Client: A lone histidine sits among valines and serines at this site on a UspA family protein from Bradyrhizobium.

The target sequence is: MTNIMVATDGSKGACRAIDVAADLARALSCDLLIVTVADRLLGEEVRQLPHTGASPSDLLEAFTGQTLKAAEARARELGLSRIEVRTCWGDVTQCLIDLATTTSARMIVVGRRGRGQLAGLLLGSVSHKVVSLAPCAVVVVP

The starting minibinder is: MRVEITRLENGLKVEIYDDDSEKPKAVIYVFYDYIIIAAKNLSEEKRKAILELALSLREELEESR

Predicted structure:
Amino acid sequence: MTNIMVATDGSKGACRAIDVAADLARALSCDLLIVTVADRLLGEEVRQLPHTGASPSDLLEAFTGQTLKAAEARARELGLSRIEVRTCWGDVTQCLIDLATTTSARMIVVGRRGRGQLAGLLLGSVSHKVVSLAPCAVVVVP
Amino acid sequence: MRVEITRLENGLKVEIYDDDSEKPKAVIYVFYDYIIIAAKNLSEEKRKAILELALSLREELEESR
């Protein structure tokens, strides 16, 4: 089964990317693969949070889980039922390219911008790298 | 290198060819809401330039709306 892959960092710009990816998946009769991204810098910021009672990895998983839950709910509102979710950690670009290759993604959908300062964002550099390295067509949502 | 631009109802289709090729090396669709880039056998530098071109064309479309 062919899929449309979309990367999200939970930002408002990522919501537009989810909408576009869902519309494309429905139109092309593809599954939707939603990938939340949490690069190395986000992990370091979470690990620096003192006195939370929860481990840094627990907090990071809670953050990415909430992002995925919201993105999946939005895609279901748009009429999709065949949705898969994944998390990319660390080297976001390489993880996205590896997933697209392994799942034979038909397209990768990315936003032009993400959260700016936070790790795991689809900044201009990530979008440029995905366009440069992807094994498939890339959709950039401004 | 040859570039052909076709106006679509809601955007532009940009086809990029090697000088003697009948098949495009890259096809770009520039719409108001998103850009599709399908390129193969192009260097990283050229793919980045194509993205910047596509974004610039989208801005021009927005300004002419």

How do they meet?

Consultant: Every structure here, and every gain, loss or tie, is a computed estimate rather than a measurement. The binder's fourth strand pairs with a target strand, I35 and I37 making backbone hydrogen bonds to target V140 and V138. The binder's helix lies against that histidine, target H128, and nearby V131.

Client: Does the I35V, K48D, L51Y variant hold the target more tightly?

Consultant: Seemingly not; its predicted grip loosens greatly. Originally, K48 and L51 both rest against target H128, and I35 joins the strand pairing. The variant has no reliable placement, so no single change can be blamed.

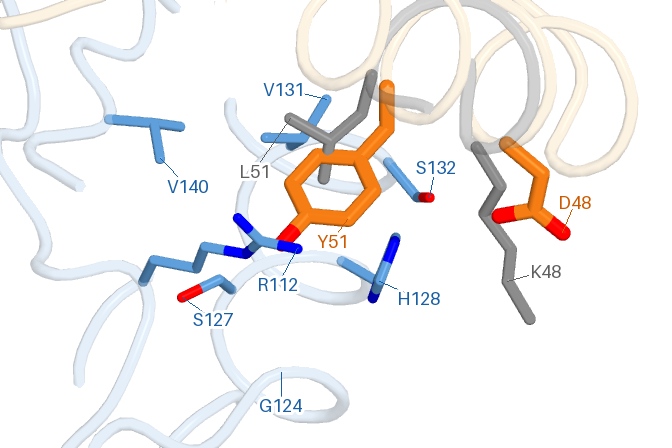
L51Y and K48D are overlaid on the earlier pose near target H128 and V131, with old side chains gray, new ones orange and target residues blue. Here and below, any dashes link polar atoms that lie close in one sampled model; the text goes by what most predictions agree on, which may be fewer bonds.

Client: Do I35Y, R47L and L51Q tend to improve or spoil binding?

Consultant: They are predicted to spoil it badly. R47 and L51 lay against target V131, and now no dependable pose emerges. Polar glutamine may cover that valine poorly, though its effect isn't isolated.

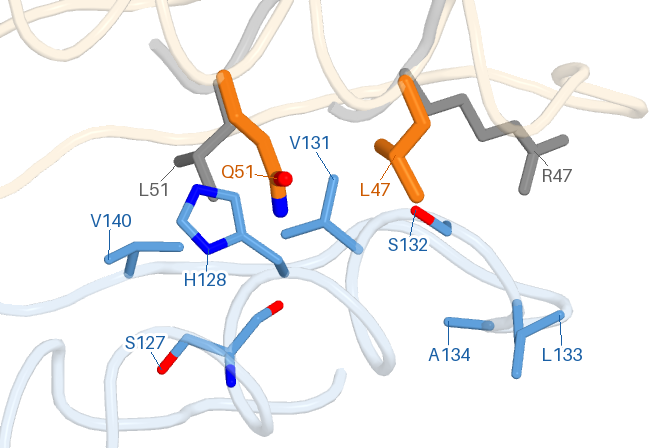
L51Q and R47L are overlaid on the earlier pose near target H128, V131 and S132.

Client: What does A38D do to binding?

Consultant: It greatly strengthens predicted binding, and this becomes the working design. On the pairing strand, alanine only grazed target A137; aspartate rests against it, and binder K40 gains contact with target P135. The longer side chain probably improves the fit, with no salt bridge to the target evident.

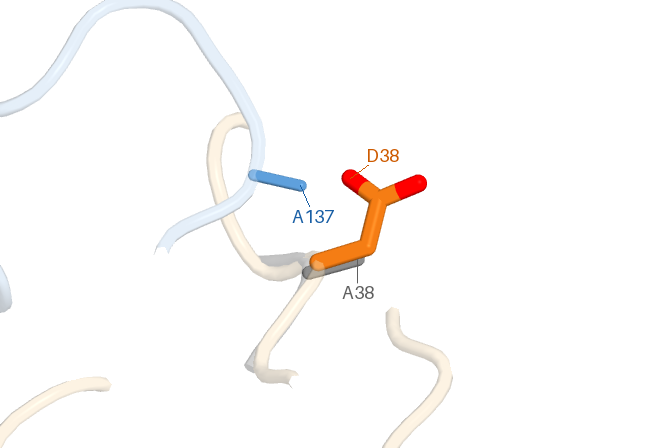
A38D is shown beside target A137.

Client: Does the I37Y, E44L, K48N variant hold on more tightly?

Consultant: Seemingly not; its modelled grip is far looser. Y37 keeps the backbone bond and touches target V131 and V140, while L44 still meets target S132. N48 trades target H128 for a hydrogen bond to S132, and binder L55 reaches target L122. These added contacts don't explain the loss, though leaving the histidine may contribute.

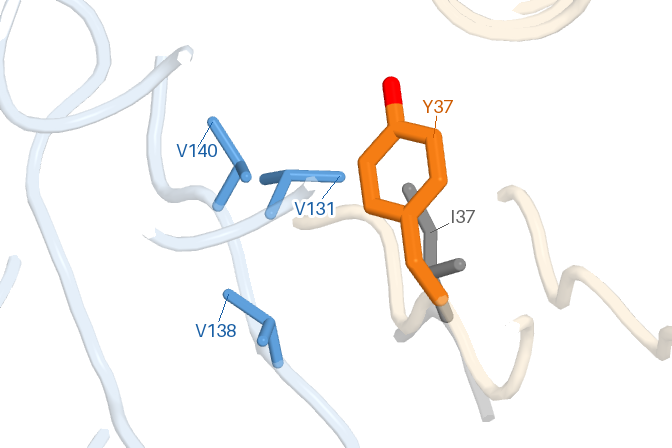
I37Y is shown with target V131, V138 and V140.

Client: Would L51R, L55R and R58P improve binding or spoil it?

Consultant: They are expected to spoil it severely, leaving no credible pose. In the working design, L51 covers target L123 and V131, while L55 and R58 sit near target R112. Plausibly, the new arginines bring charge to a greasy patch and a positive neighbor, while proline disturbs the helix.

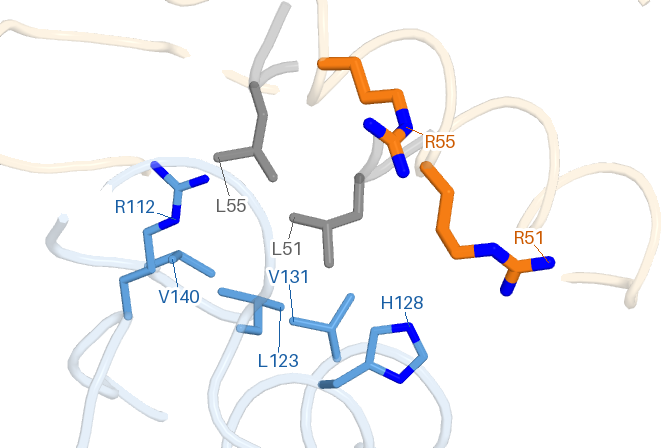
L51R and L55R are overlaid on the earlier pose near target R112, L123 and V131.

Client: What do Y34W, I35M and E44L do?

Consultant: They sharply weaken predicted binding. Loop residue Y34 lay across target V20, V139 and V141, I35 paired with target V140, and E44 met target S132. Tryptophan may fit those valines poorly, but without a trustworthy pose that is conjecture.

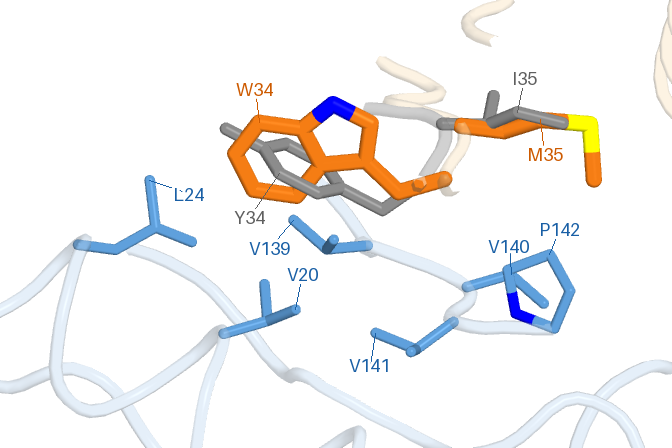
Y34W and I35M are shown near target V20, V139, V140 and V141.

Client: Does the Y34M, I35L, D38Q variant grip more tightly?

Consultant: Seemingly not; its computed grip loosens. L35 keeps its backbone bond and adds packing against target V140, but M34 loses target V141 and Q38 merely brushes target A137. The losses at both ends of the strand may outweigh the gain.

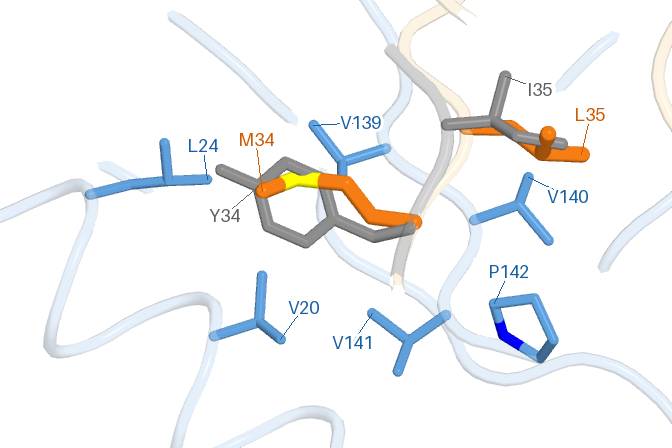
Y34M and I35L are shown near target V20, V139, V140 and V141.

Client: Tell me whether D38G, R47K and L55N help or harm binding.

Consultant: They harm it greatly in the prediction, and placement becomes uncertain. D38 met target A137, R47 hydrogen-bonded to the backbone of target A134, and L55 skimmed target R112. Glycine may loosen the strand, and lysine may miss arginine's bond.

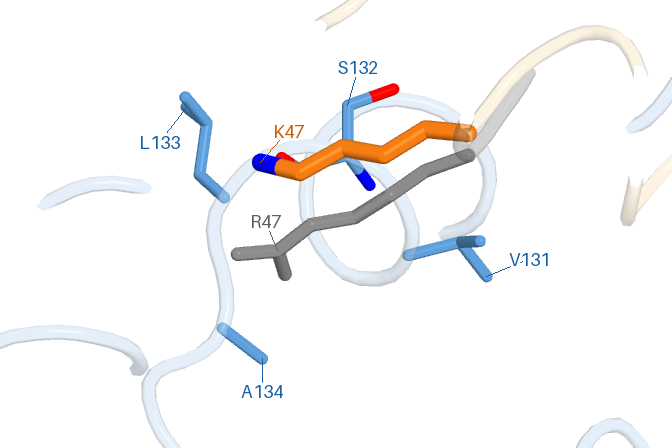
R47K is overlaid on the earlier pose near target S132 and A134.

Client: What do E44R, K48M and E59R do?

Consultant: Nothing notable; predicted binding holds steady, and they aren't kept. Beyond their old contacts, position 44 adds target L133 and position 48 adds target V131 and S132. Position 59 still has no lasting partner, and binder R58 no longer sits close to target R112. Extra contact need not mean improvement.

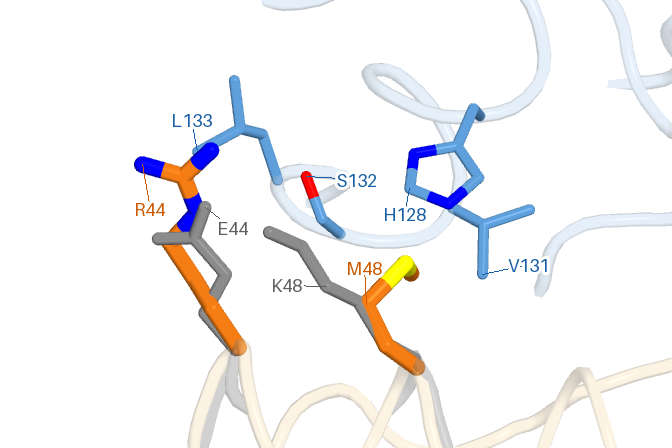
K48M and E44R are shown with target H128, V131, S132 and L133.

Client: Does the Y34F, I37K, L51G variant hold on better?

Consultant: Seemingly not; its predicted hold is far weaker, with no settled pose. The changes remove Y34's hydroxyl, put charge on the strand opposite target V138, and strip away the side chain covering target L123 and V131. Any could contribute.

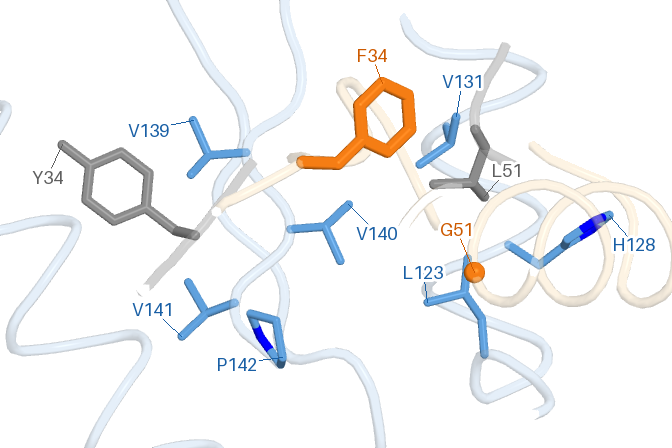
Y34F and L51G are overlaid on the earlier pose near target L123, V131, V139 and V141.

Client: Does A39F tend to improve or spoil binding?

Consultant: It is predicted to spoil it badly. This loop alanine had no stable target contact. Phenylalanine reaches target V131, but binder K40 loses target P135, suggesting that the ring displaces the loop.

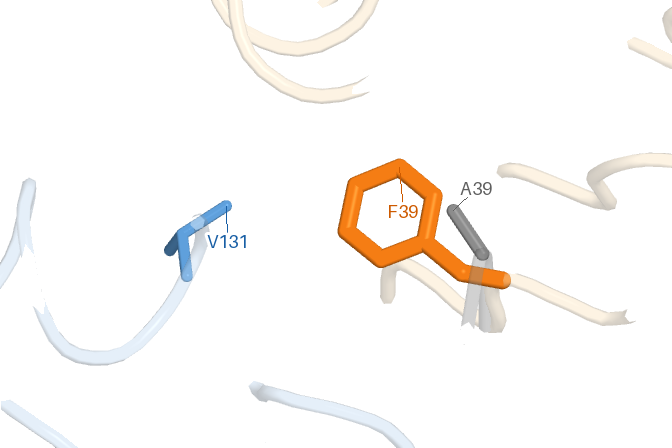
A39F is shown beside target V131.

Client: What do Y34F, I37V and L51H do?

Consultant: They greatly weaken modelled binding, and no convincing pose remains. Y34 and L51 covered hydrophobic target patches, with I37 in the strand pairing. Histidine may be too polar, but Y34F recurs in this trial, so even that conservative change can't be assumed harmless.

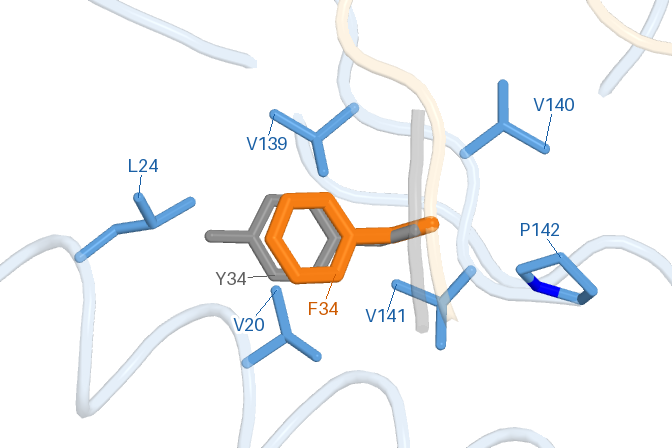
Y34F is overlaid on the earlier pose near target V20, V139 and V141.

Client: Does the D33Y, K40R, L51V variant hold more tightly?

Consultant: Seemingly not; its expected grip is much looser. Position 33 still only skirts target V141 and P142, and R40 adds target C136 to P135. V51 keeps target V131 but loses L123, so its shorter reach may be the cost.

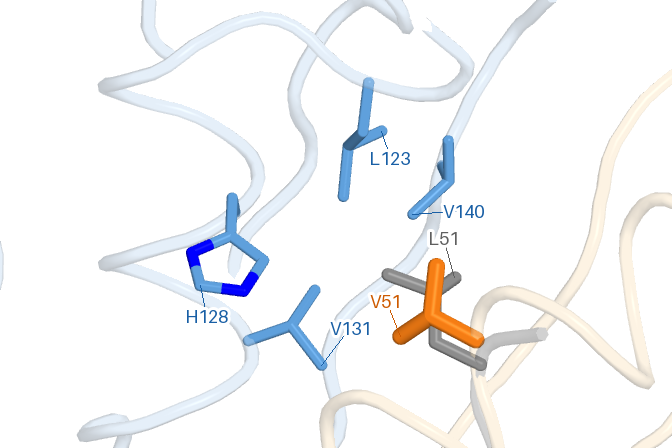
L51V is shown with target L123, H128 and V131.

Client: Would I35V, L51Y and R58N improve binding or spoil it?

Consultant: They improve predicted binding, and all join the working design. V35 keeps the backbone bond and nestles against target V140. Y51 leaves target L123, spans S127, H128 and V131, and hydrogen-bonds to S127. N58 largely lets go of target P142 but removes a positive charge near target R112, which binder L55 now leans on.

I35V and L51Y also appeared in the first trial, so context matters: K48D may have hurt there, or A38D or R58N may be needed.

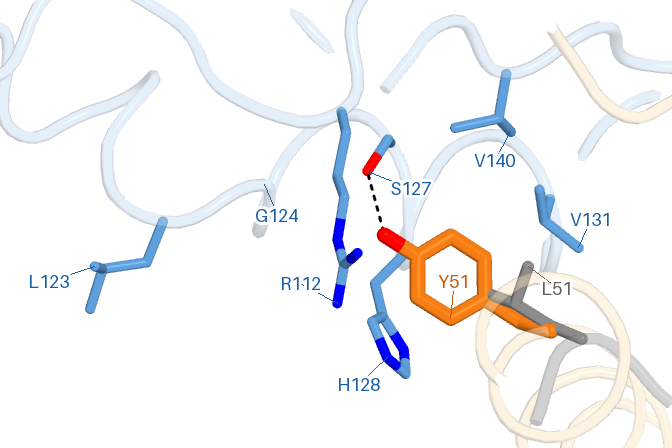
L51Y is shown with target S127, H128 and V131.

Client: What do V35Q, Y51S and L55Y do?

Consultant: They weaken computed binding severely. Q35 keeps its backbone bond but loses packing against target V140, while Y55 meets target R112 as leucine did. S51 retains only target V131, suggesting that a hydroxyl here needs the ring's reach.

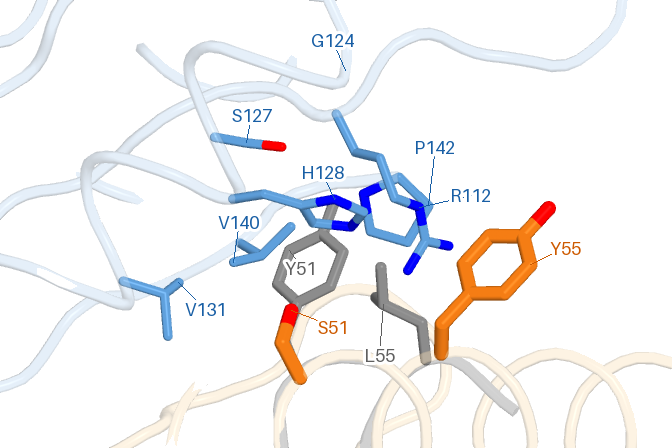
Y51S and L55Y are shown with target R112, S127, H128 and V131.

Client: Does the E15F, I16V, E63R variant hold on more tightly?

Consultant: Seemingly yes; predicted binding improves, and the changes are kept. Positions 15 and 16 lie on the binder's second strand and 63 on its helix. None has a lasting target contact before or after, so contacts don't explain the gain; an effect on the binder's own fold is possible.

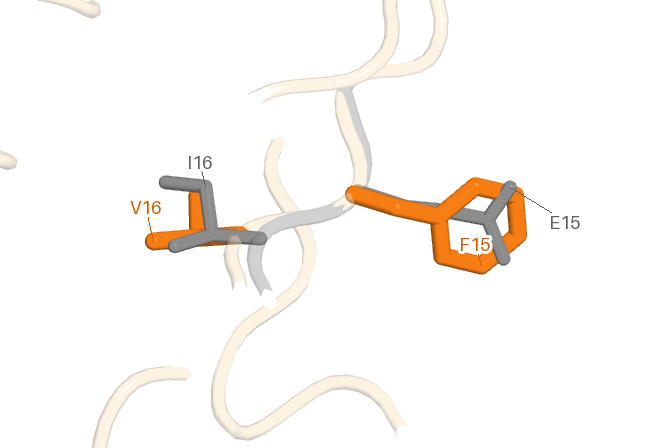
E15F and I16V are shown with no target residue close enough to draw.

Client: Which design comes out best overall?

Consultant: The one carrying E15F, I16V, I35V, A38D, L51Y, R58N and E63R, predicted to bind far better than the start.

Its sequence is: MRVEITRLENGLKVFVYDDDSEKPKAVIYVFYDYVIIDAKNLSEEKRKAIYELALSLNEELERSR

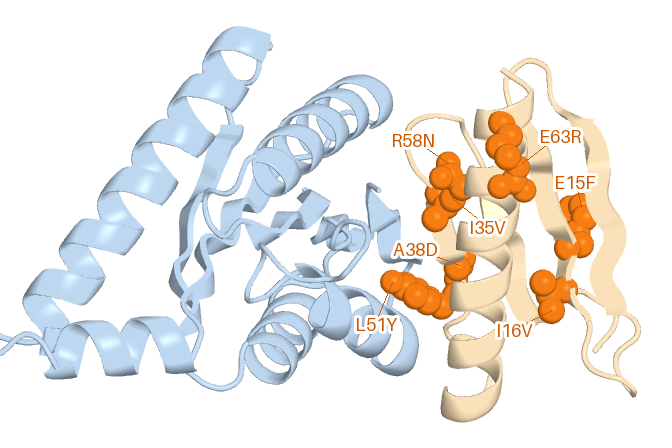
The final complex shows the target in pale blue, the binder in pale orange and side chains that differ from the start as orange spheres.

Client: So what does this target want from a binder?

Consultant: The predictions favor a strand paired with target V138 and V140, with tyrosine at binder position 34 and branched hydrophobic side chains at 35 to 37 covering the target's valines. They favor aspartate at 38, the only gain traced to a single change, with K40 against target P135.

On the binder's helix, they favor tyrosine at 51, in this context, across target S127, H128 and V131. In the best model, R47 bonds to the target backbone, K48 rests on target H128, and L55 and E59 meet target R112, the glutamate through a salt bridge.

They disfavor a bulky ring at binder position 39. Less certainly, since those changes came in groups, they disfavor replacing Y34 or I37, putting small or charged side chains at 51, and placing positive charge beside target R112.